Mutating an antibody Fv against a LuxR family transcriptional regulator

The starting design is an antibody Fv that sits against a largely helical, arginine-rich surface of its target, a LuxR family transcriptional regulator. Both chains reach this surface, pairing acidic side chains with arginines and laying aromatic rings against the helices.

Target sequence: MSPRQAECLFWVQQGKSSRDIGTILGVSHRIIERHVFRACAKLGVRTRLQAVLRARSLGLIADPPGRNGTGRVS

Starting design: VH: QVKLQQSGAEFVKAGASVKLSCKTSGYTLTDIFFHWVKQSPGQGLEWIGEIYLDDGETNYNQKFKGKATLTVDKSSSTAYMHLNSLTSEDSAVYYCTSLAGKYESWGQGTTVTVSS VL: DIELTQSPLSLPVSLGDQASISCTSSQSVTSSDGDTYLHWYLQKPGQSPKLLIYTASNRDSGVPDRFSGSGSGTDFTLKISRVEAADLGIYFCSQDFGNPITFGGGTKLEIK

Computed backbone of the complex, before any changes:
Amino acid sequence: MSPRQAECLFWVQQGKSSRDIGTILGVSHRIIERHVFRACAKLGVRTRLQAVLRARSLGLIADPPGRNGTGRVS
Amino acid sequence: QVKLQQSGAEFVKAGASVKLSCKTSGYTLTDIFFHWVKQSPGQGLEWIGEIYLDDGETNYNQKFKGKATLTVDKSSSTAYMHLNSLTSEDSAVYYCTSLAGKYESWGQGTTVTVSS
Amino acid sequence: DIELTQSPLSLPVSLGDQASISCTSSQSVTSSDGDTYLHWYLQKPGQSPKLLIYTASNRDSGVPDRFSGSGSGTDFTLKISRVEAADLGIYFCSQDFGNPITFGGGTKLEIK
């Protein structure tokens, strides 16, 4: 998984849309959609949520910042 | 806005190979997908595949696996498409495009003419 | 593959007419989040395709407001409220929801 794909999934796990991520990264939201699509294909899943969950379980993306209270590290 | 400059027309014999190029001009960006699209008379537009400039990773239309090979040279911001074992069915206009939506760019097209 | 079927294949018009072009996909191209991956292009003779409408209904920069796109799921429409000579050419829909990316067969907008 490329660094850019991991970066996109990091923002997806924080509830950001492709439009939001495009604004954050300074690129068109369609470029973000291509990155997320390729990440899903590489991880063998169909949805961006599934891609986030698979990438976290494999240690390919970090936990989201600002985790509050007592929670399990995933 | 990304500008895409394609290589010139190709006139080749059946059985030969050709390598087409598509160069980014006007801007230096690494977060670019180059897409290749074939336009044949009477067949409309067919997506061949995509390649990411930064890492050279490809995704092909299954129909074109074995026919087309996509590569990039990151240092020159240039994408290439190699077409092998040409037949008259490969005679077409080939476009490179960013397919980015907002700020989308298309090259001018490269005509490939295959003679028997 | 997601197939896109355009109708009509040829659309003869007089200048000033309203034109309506249909694109139907074999599968939904709208995500569960409501994002639609259906786009419209115009190709004028001797030119590359040019994006008109992205994500079903958003006009690209510089596209006149007489062009409007609508639809979701599988059924999409491009409308031109008053056709001008500059609007003549072949219109394609495309989808990048599935893999491979696919295009409709085209609709030729031409003078009666």
């Amino acid at each position: 998984m490329s660094p850019r794909q991991a970066e996109c999934l990091f923002w997806v796990q924080q509830g950001k849309s492709s439009r939001d991520i495009g604004t954050i990264l300074g690129v068109s939201h369609r470029i973000i959609e291509r990155h997320v699509f390729r990440a899903c294909a590489k991880l063998g899943v169909r949805t961006r949520l599934q891609a986030v969950l698979r990438a976290r379980s494999l240690g390919l993306i970090a936990d989201p910042p600002g985790r509050n209270g007592t929670g399990r590290v995933s | 806005q990304v500008k895409l400059q394609q290589s010139g027309a190709e006139f080749v014999k059946a059985g030969a190979s050709v390598k087409l190029s598509c160069k980014t001009s006007g801007y230096t960006l690494t977060d670019i997908f180059f897409h290749w699209v074939k336009q044949s008379p009477g067949q409309g537009l067919e997506w061949i595949g995509e390649i990411y400039l930064d890492d050279g990773e490809t995704n092909y239309n299954q129909k074109f696996k074995g026919k087309a090979t996509l590569t990039v040279d990151k240092s020159s911001s240039t994408a290439y498409m190699h077409l092998n074992s040409l037949t008259s069915e490969d005679s077409a206009v080939y476009y490179c495009t960013s397919l980015a939506g907002k700020y989308e760019s298309w090259g001018q097209g490269t005509t490939v003419t295959v003679s028997s | 593959d997601i197939e896109l079927t355009q109708s009509p294949l040829s659309l003869p018009v007089s200048l000033g007419d309203q034109a309506s072009i249909s694109c139907t996909s074999s599968q939904s191209v709208t995500s569960s989040d409501g994002d639609t991956y259906l786009h419209w292009y115009l190709q004028k003779p001797g030119q590359s395709p040019k994006l008109l409408i992205y994500t079903a209904s958003n006009r690209d920069s510089g596209v006149p407001d007489r062009f409007s796109g609508s639809g979701s799921g599988t059924d999409f429409t491009l409308k031109i409220s008053r056709v001008e000579a500059a609007d003549l050419g072949i219109y394609f829909c495309s989808q990048d929801f599935g893999n491979p990316i696919t295009f409709g067969g085209g609709t030729k907008l031409e003078i009666k």

Numbering is sequential along each chain, not by an antibody scheme. Every structure and binding outcome here is computed rather than measured. Each step mutates the incumbent, the best design so far, and is compared with it.

1. What happens with proline in place of heavy-chain Glu50, which forms salt bridges with target Arg34 and Arg38? Predicted affinity is far lower, and no reliable pose emerges. Proline removes the charge and restricts the backbone, either of which could be responsible.

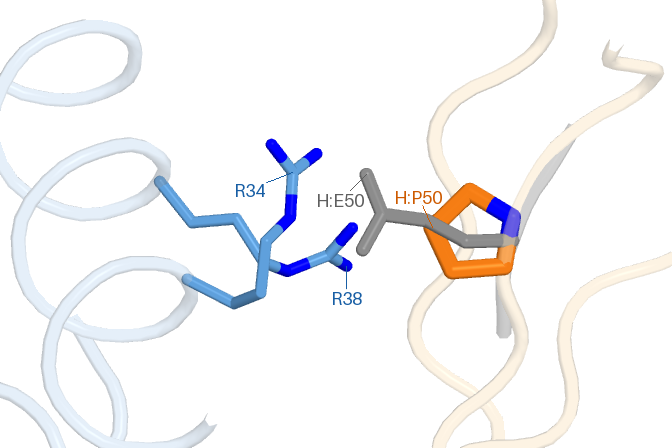
Proline (orange) in place of heavy-chain Glu50 (gray), overlaid on the earlier pose, with target Arg34 and Arg38 in blue. The close-ups each come from a single predicted structure, whose polar contacts are dashed; the text follows the consensus of the predictions, so the two can differ.

2. How does aspartate fare in place of the same heavy-chain Glu50, facing those arginines? Predicted affinity is about the same, so glutamate stays. The shorter acid bridges only to target Arg38, while heavy-chain His35 now rests against target Arg34, perhaps compensating.

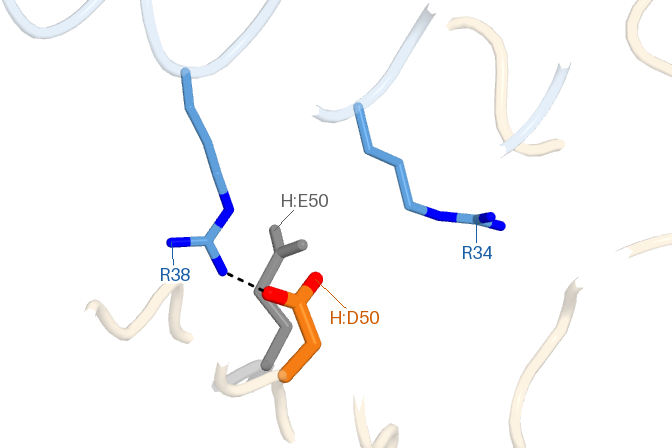
Aspartate in place of heavy-chain Glu50, with target Arg34 and Arg38.

3. Light-chain Asp35 lies near the like-charged target Glu33, and light-chain Pro100 has no lasting target contact. What follows from asparagine in place of Asp35 and arginine in place of Pro100? The modelled interface improves, and this becomes the incumbent. Light-chain Asn35 touches and hydrogen-bonds to target Arg19, while light-chain Asp33 and Gly98 gain hydrogen bonds to target Ser18 and Arg34, respectively. The new arginine makes no steady contact. Relieved repulsion and an indirect effect on the loops are both plausible, and this step cannot separate them.

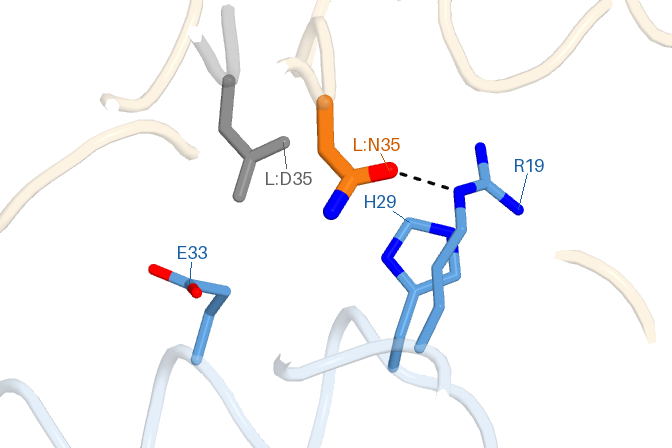
Asparagine in place of light-chain Asp35, with target Arg19, His29 and Glu33.

4. What about asparagine in place of heavy-chain Tyr52, which lies against target His35? The modelled interaction gets weaker. Asparagine only grazes the histidine, suggesting that the ring's broad surface matters.

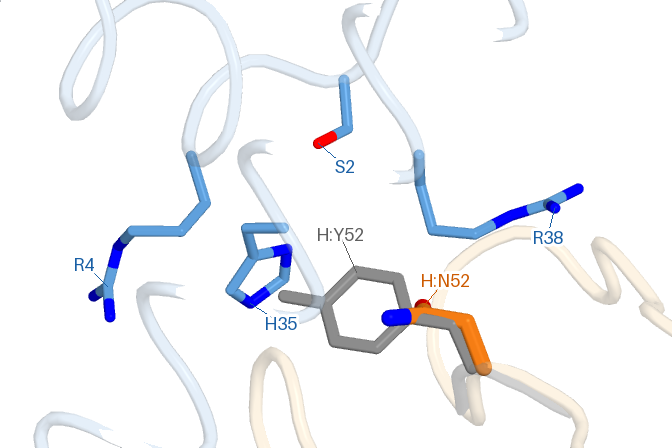
Asparagine in place of heavy-chain Tyr52, with target Arg4, His35 and Arg38.

5. Heavy-chain Phe33 nestles among target Ile31, Arg34, His35 and Arg38, and light-chain Asp96 forms a salt bridge with target Arg30. How does the design respond to threonine in place of Phe33 and tyrosine in place of Asp96? The modelled interface deteriorates sharply, leaving no dependable pose. Lost packing, lost charge pairing or both may explain it.

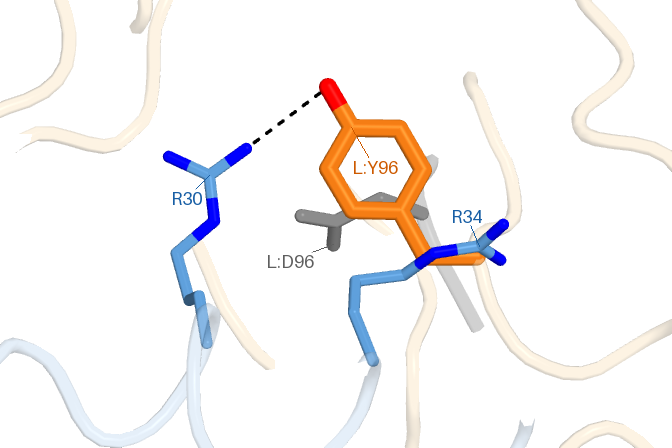
Tyrosine in place of light-chain Asp96, with target Arg30 and Arg34.

6. What does alanine in place of heavy-chain Phe33 do alone, on that same helical patch? Predicted affinity is lower. Alanine scarcely reaches target Ile31, the pose shifts, and the light-chain hydrogen bonds to target Ser18 and Arg19 disappear. The ring apparently helps seat the whole Fv.

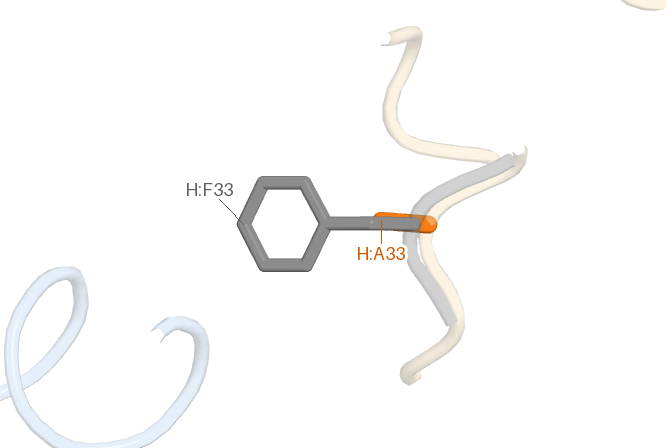
Alanine in place of heavy-chain Phe33, with the old binder overlaid on the new pose.

7. Heavy-chain Ala100 touches target Ile31 and hydrogen-bonds through its backbone to target Ser28, as light-chain Asn99 does to target Arg34. What comes of serine in place of Ala100 and glycine in place of Asn99? The modelled interaction is essentially unchanged, and neither mutation is kept. These contacts all persist, probably because backbone bonds need no particular side chain.

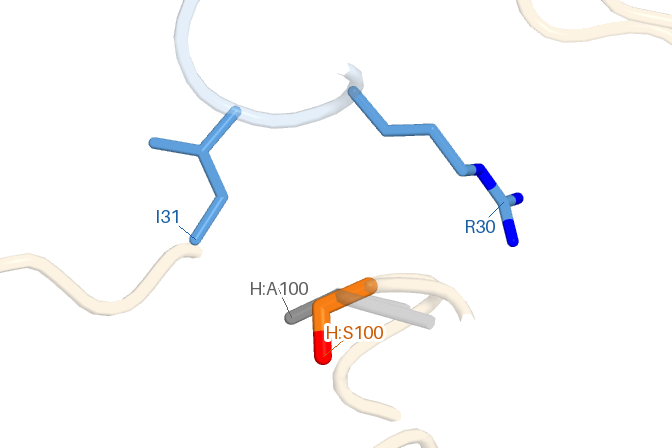
Serine in place of heavy-chain Ala100, with target Arg30 and Ile31.

8. What about phenylalanine in place of heavy-chain Leu99 and proline in place of light-chain Gly98, whose backbones hydrogen-bond to target Arg30 and Arg34, respectively? Predicted affinity holds about level, and the incumbent stays. Both bonds go, but phenylalanine meets target Arg30 and Ile31, and proline meets target Phe37. With neighbouring contacts also rearranging, gains seem to offset losses.

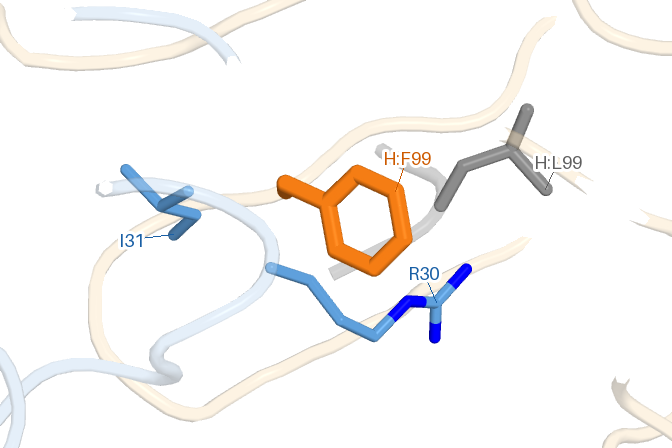
Phenylalanine in place of heavy-chain Leu99, with target Arg30 and Ile31 and the old binder overlaid on the new pose.

9. Heavy-chain Phe33 covers the helix around target Arg34, and heavy-chain Glu104 pairs with target Arg30. What results from methionine in place of Phe33 and lysine in place of Glu104? The modelled interaction gets much weaker, and the Fv cannot be placed with confidence. Lysine probably repels the arginine, though losing the ring may also contribute.

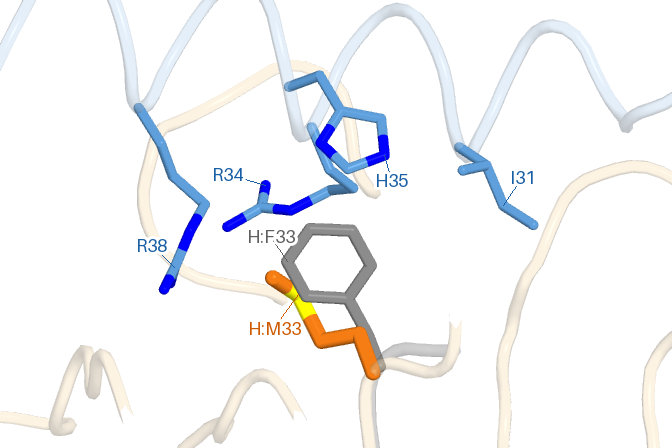
Methionine in place of heavy-chain Phe33, overlaid on the earlier pose, with target Ile31, Arg34, His35 and Arg38.

10. How does isoleucine do in place of heavy-chain Tyr52, against target His35? The modelled interface deteriorates. Isoleucine merely brushes target Gln5 and His35. Since the polar asparagine also falls short, the ring's shape and reach likely matter more than hydrophobicity alone.

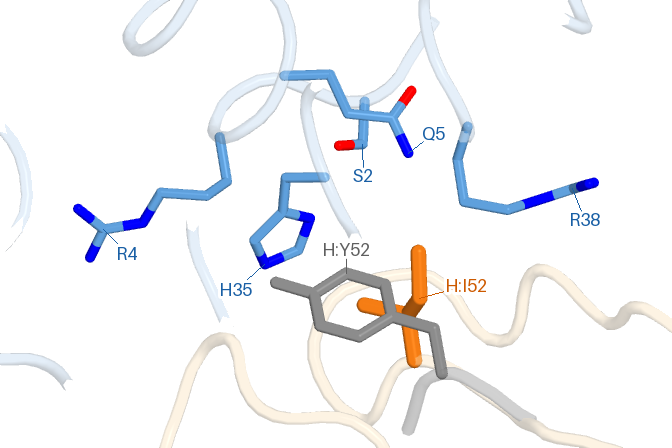
Isoleucine in place of heavy-chain Tyr52, with target Gln5, His35 and Arg38.

11. What is the effect of isoleucine in place of light-chain Asn58, which has no persistent target contact? Predicted affinity hardly moves, so asparagine remains. Isoleucine skims target Arg19, presumably too lightly to matter.

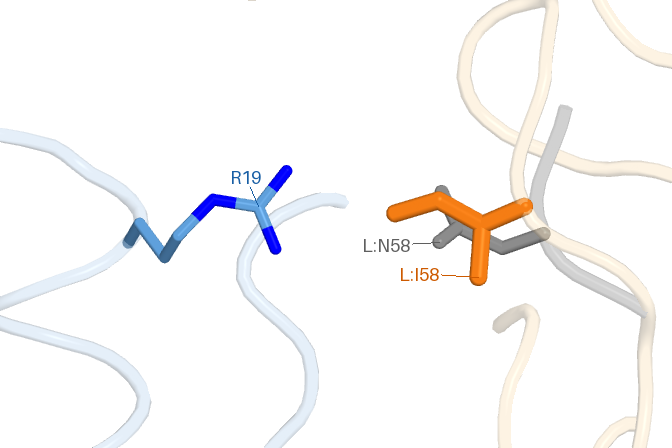
Isoleucine in place of light-chain Asn58, with target Arg19.

12. And arginine in place of light-chain Asn99, whose backbone bonds to target Arg34? The modelled interaction stays much the same, and the mutation is dropped. Arginine keeps the bond and leans on target Phe37, but its positive charge near a basic surface may cancel that gain.

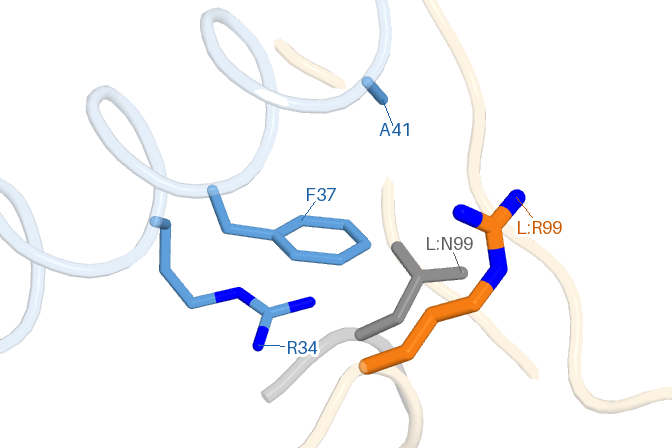
Arginine in place of light-chain Asn99, with target Arg34, Phe37 and Ala41.

13. Light-chain Tyr37 contacts target His29, Arg30 and Glu33, hydrogen-bonding to the histidine. What happens with phenylalanine in its place, plus valine in place of heavy-chain Phe33 on the target helix? Predicted affinity is much lower, with no trustworthy pose. Other substitutions of heavy-chain Phe33 make valine a suspect, but the missing tyrosine hydroxyl cannot be ruled out.

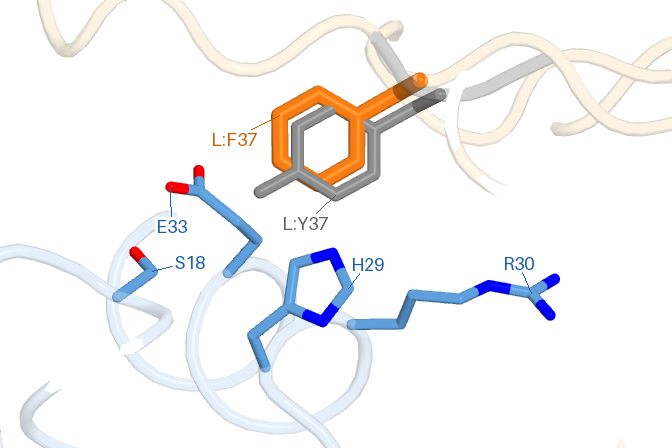
Phenylalanine in place of light-chain Tyr37, with target His29, Arg30 and Glu33.

14. Light-chain Asn35 touches and hydrogen-bonds to target Arg19. What does aspartate, the starting residue, do in its place? Predicted affinity is higher, making this the incumbent. Aspartate forms a salt bridge with target Arg19, the likely reason, and touches target His29. Heavy-chain Leu99 also settles against target Arg30 and Ile31. Only light-chain Arg100 now differs from the start, which suggests that it drives the gain in step 3, though no direct contact explains how.

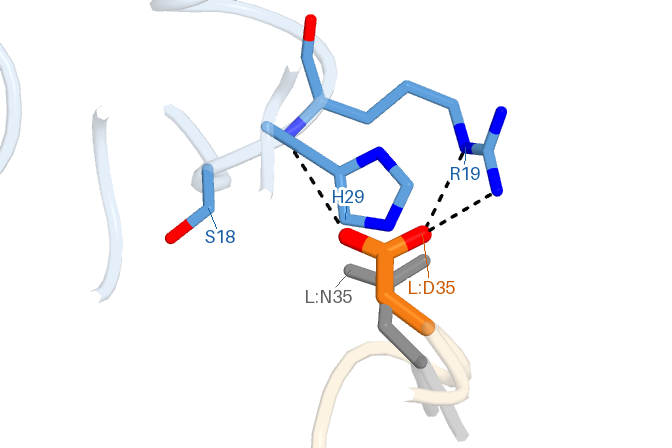
Aspartate in place of light-chain Asn35, with target Ser18, Arg19 and His29.

15. Light-chain Ser32 has no stable target contact, and light-chain Asn99 bonds through its backbone to target Arg34. What follows from valine in place of Ser32 and leucine in place of Asn99? The modelled interaction gets stronger, and both mutations are kept. Valine rests on target Arg48, while leucine retains the backbone bond and covers target Phe37, Arg38 and Ala41. Added nonpolar packing probably outweighs the loss of some contacts with target Glu33, although neither mutation is tested alone.

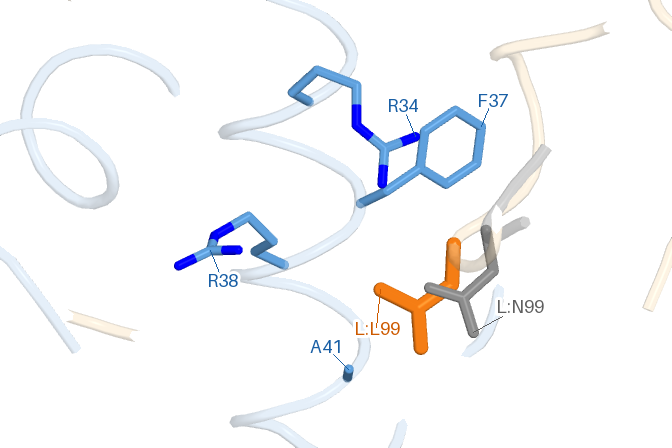
Leucine in place of light-chain Asn99, with target Arg34, Phe37, Arg38 and Ala41.

The best design overall comes from step 15 and carries light-chain Val32, Leu99 and Arg100. Its predicted affinity is far higher than the starting design's, and its interface is modelled with moderate confidence.

Final design: VH: QVKLQQSGAEFVKAGASVKLSCKTSGYTLTDIFFHWVKQSPGQGLEWIGEIYLDDGETNYNQKFKGKATLTVDKSSSTAYMHLNSLTSEDSAVYYCTSLAGKYESWGQGTTVTVSS VL: DIELTQSPLSLPVSLGDQASISCTSSQSVTSVDGDTYLHWYLQKPGQSPKLLIYTASNRDSGVPDRFSGSGSGTDFTLKISRVEAADLGIYFCSQDFGLRITFGGGTKLEIK

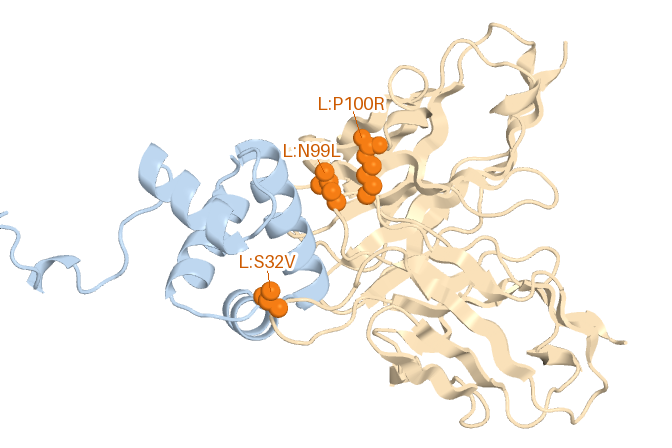
The final complex, with the target pale blue, the binder pale orange and side chains that differ from the start as orange spheres.

The predictions favor acids facing this target's basic residues: heavy-chain Glu50 (or aspartate) at target Arg38, heavy-chain Glu104 and light-chain Asp96 at target Arg30, and light-chain Asp35 at target Arg19. Heavy-chain Asp31 and Glu57 add salt bridges but go untested. Aromatic rings are favored at heavy-chain 33 and 52, around target His35, and tyrosine is the cautious choice at light-chain 37. Nonpolar side chains at light-chain 32 and 99 help as a pair, and light-chain Arg100 seems to help indirectly. The predictions argue against replacing the heavy-chain rings with smaller side chains or putting proline at heavy-chain 50. On the less direct evidence of paired mutations, they also discourage removing the acids around target Arg30.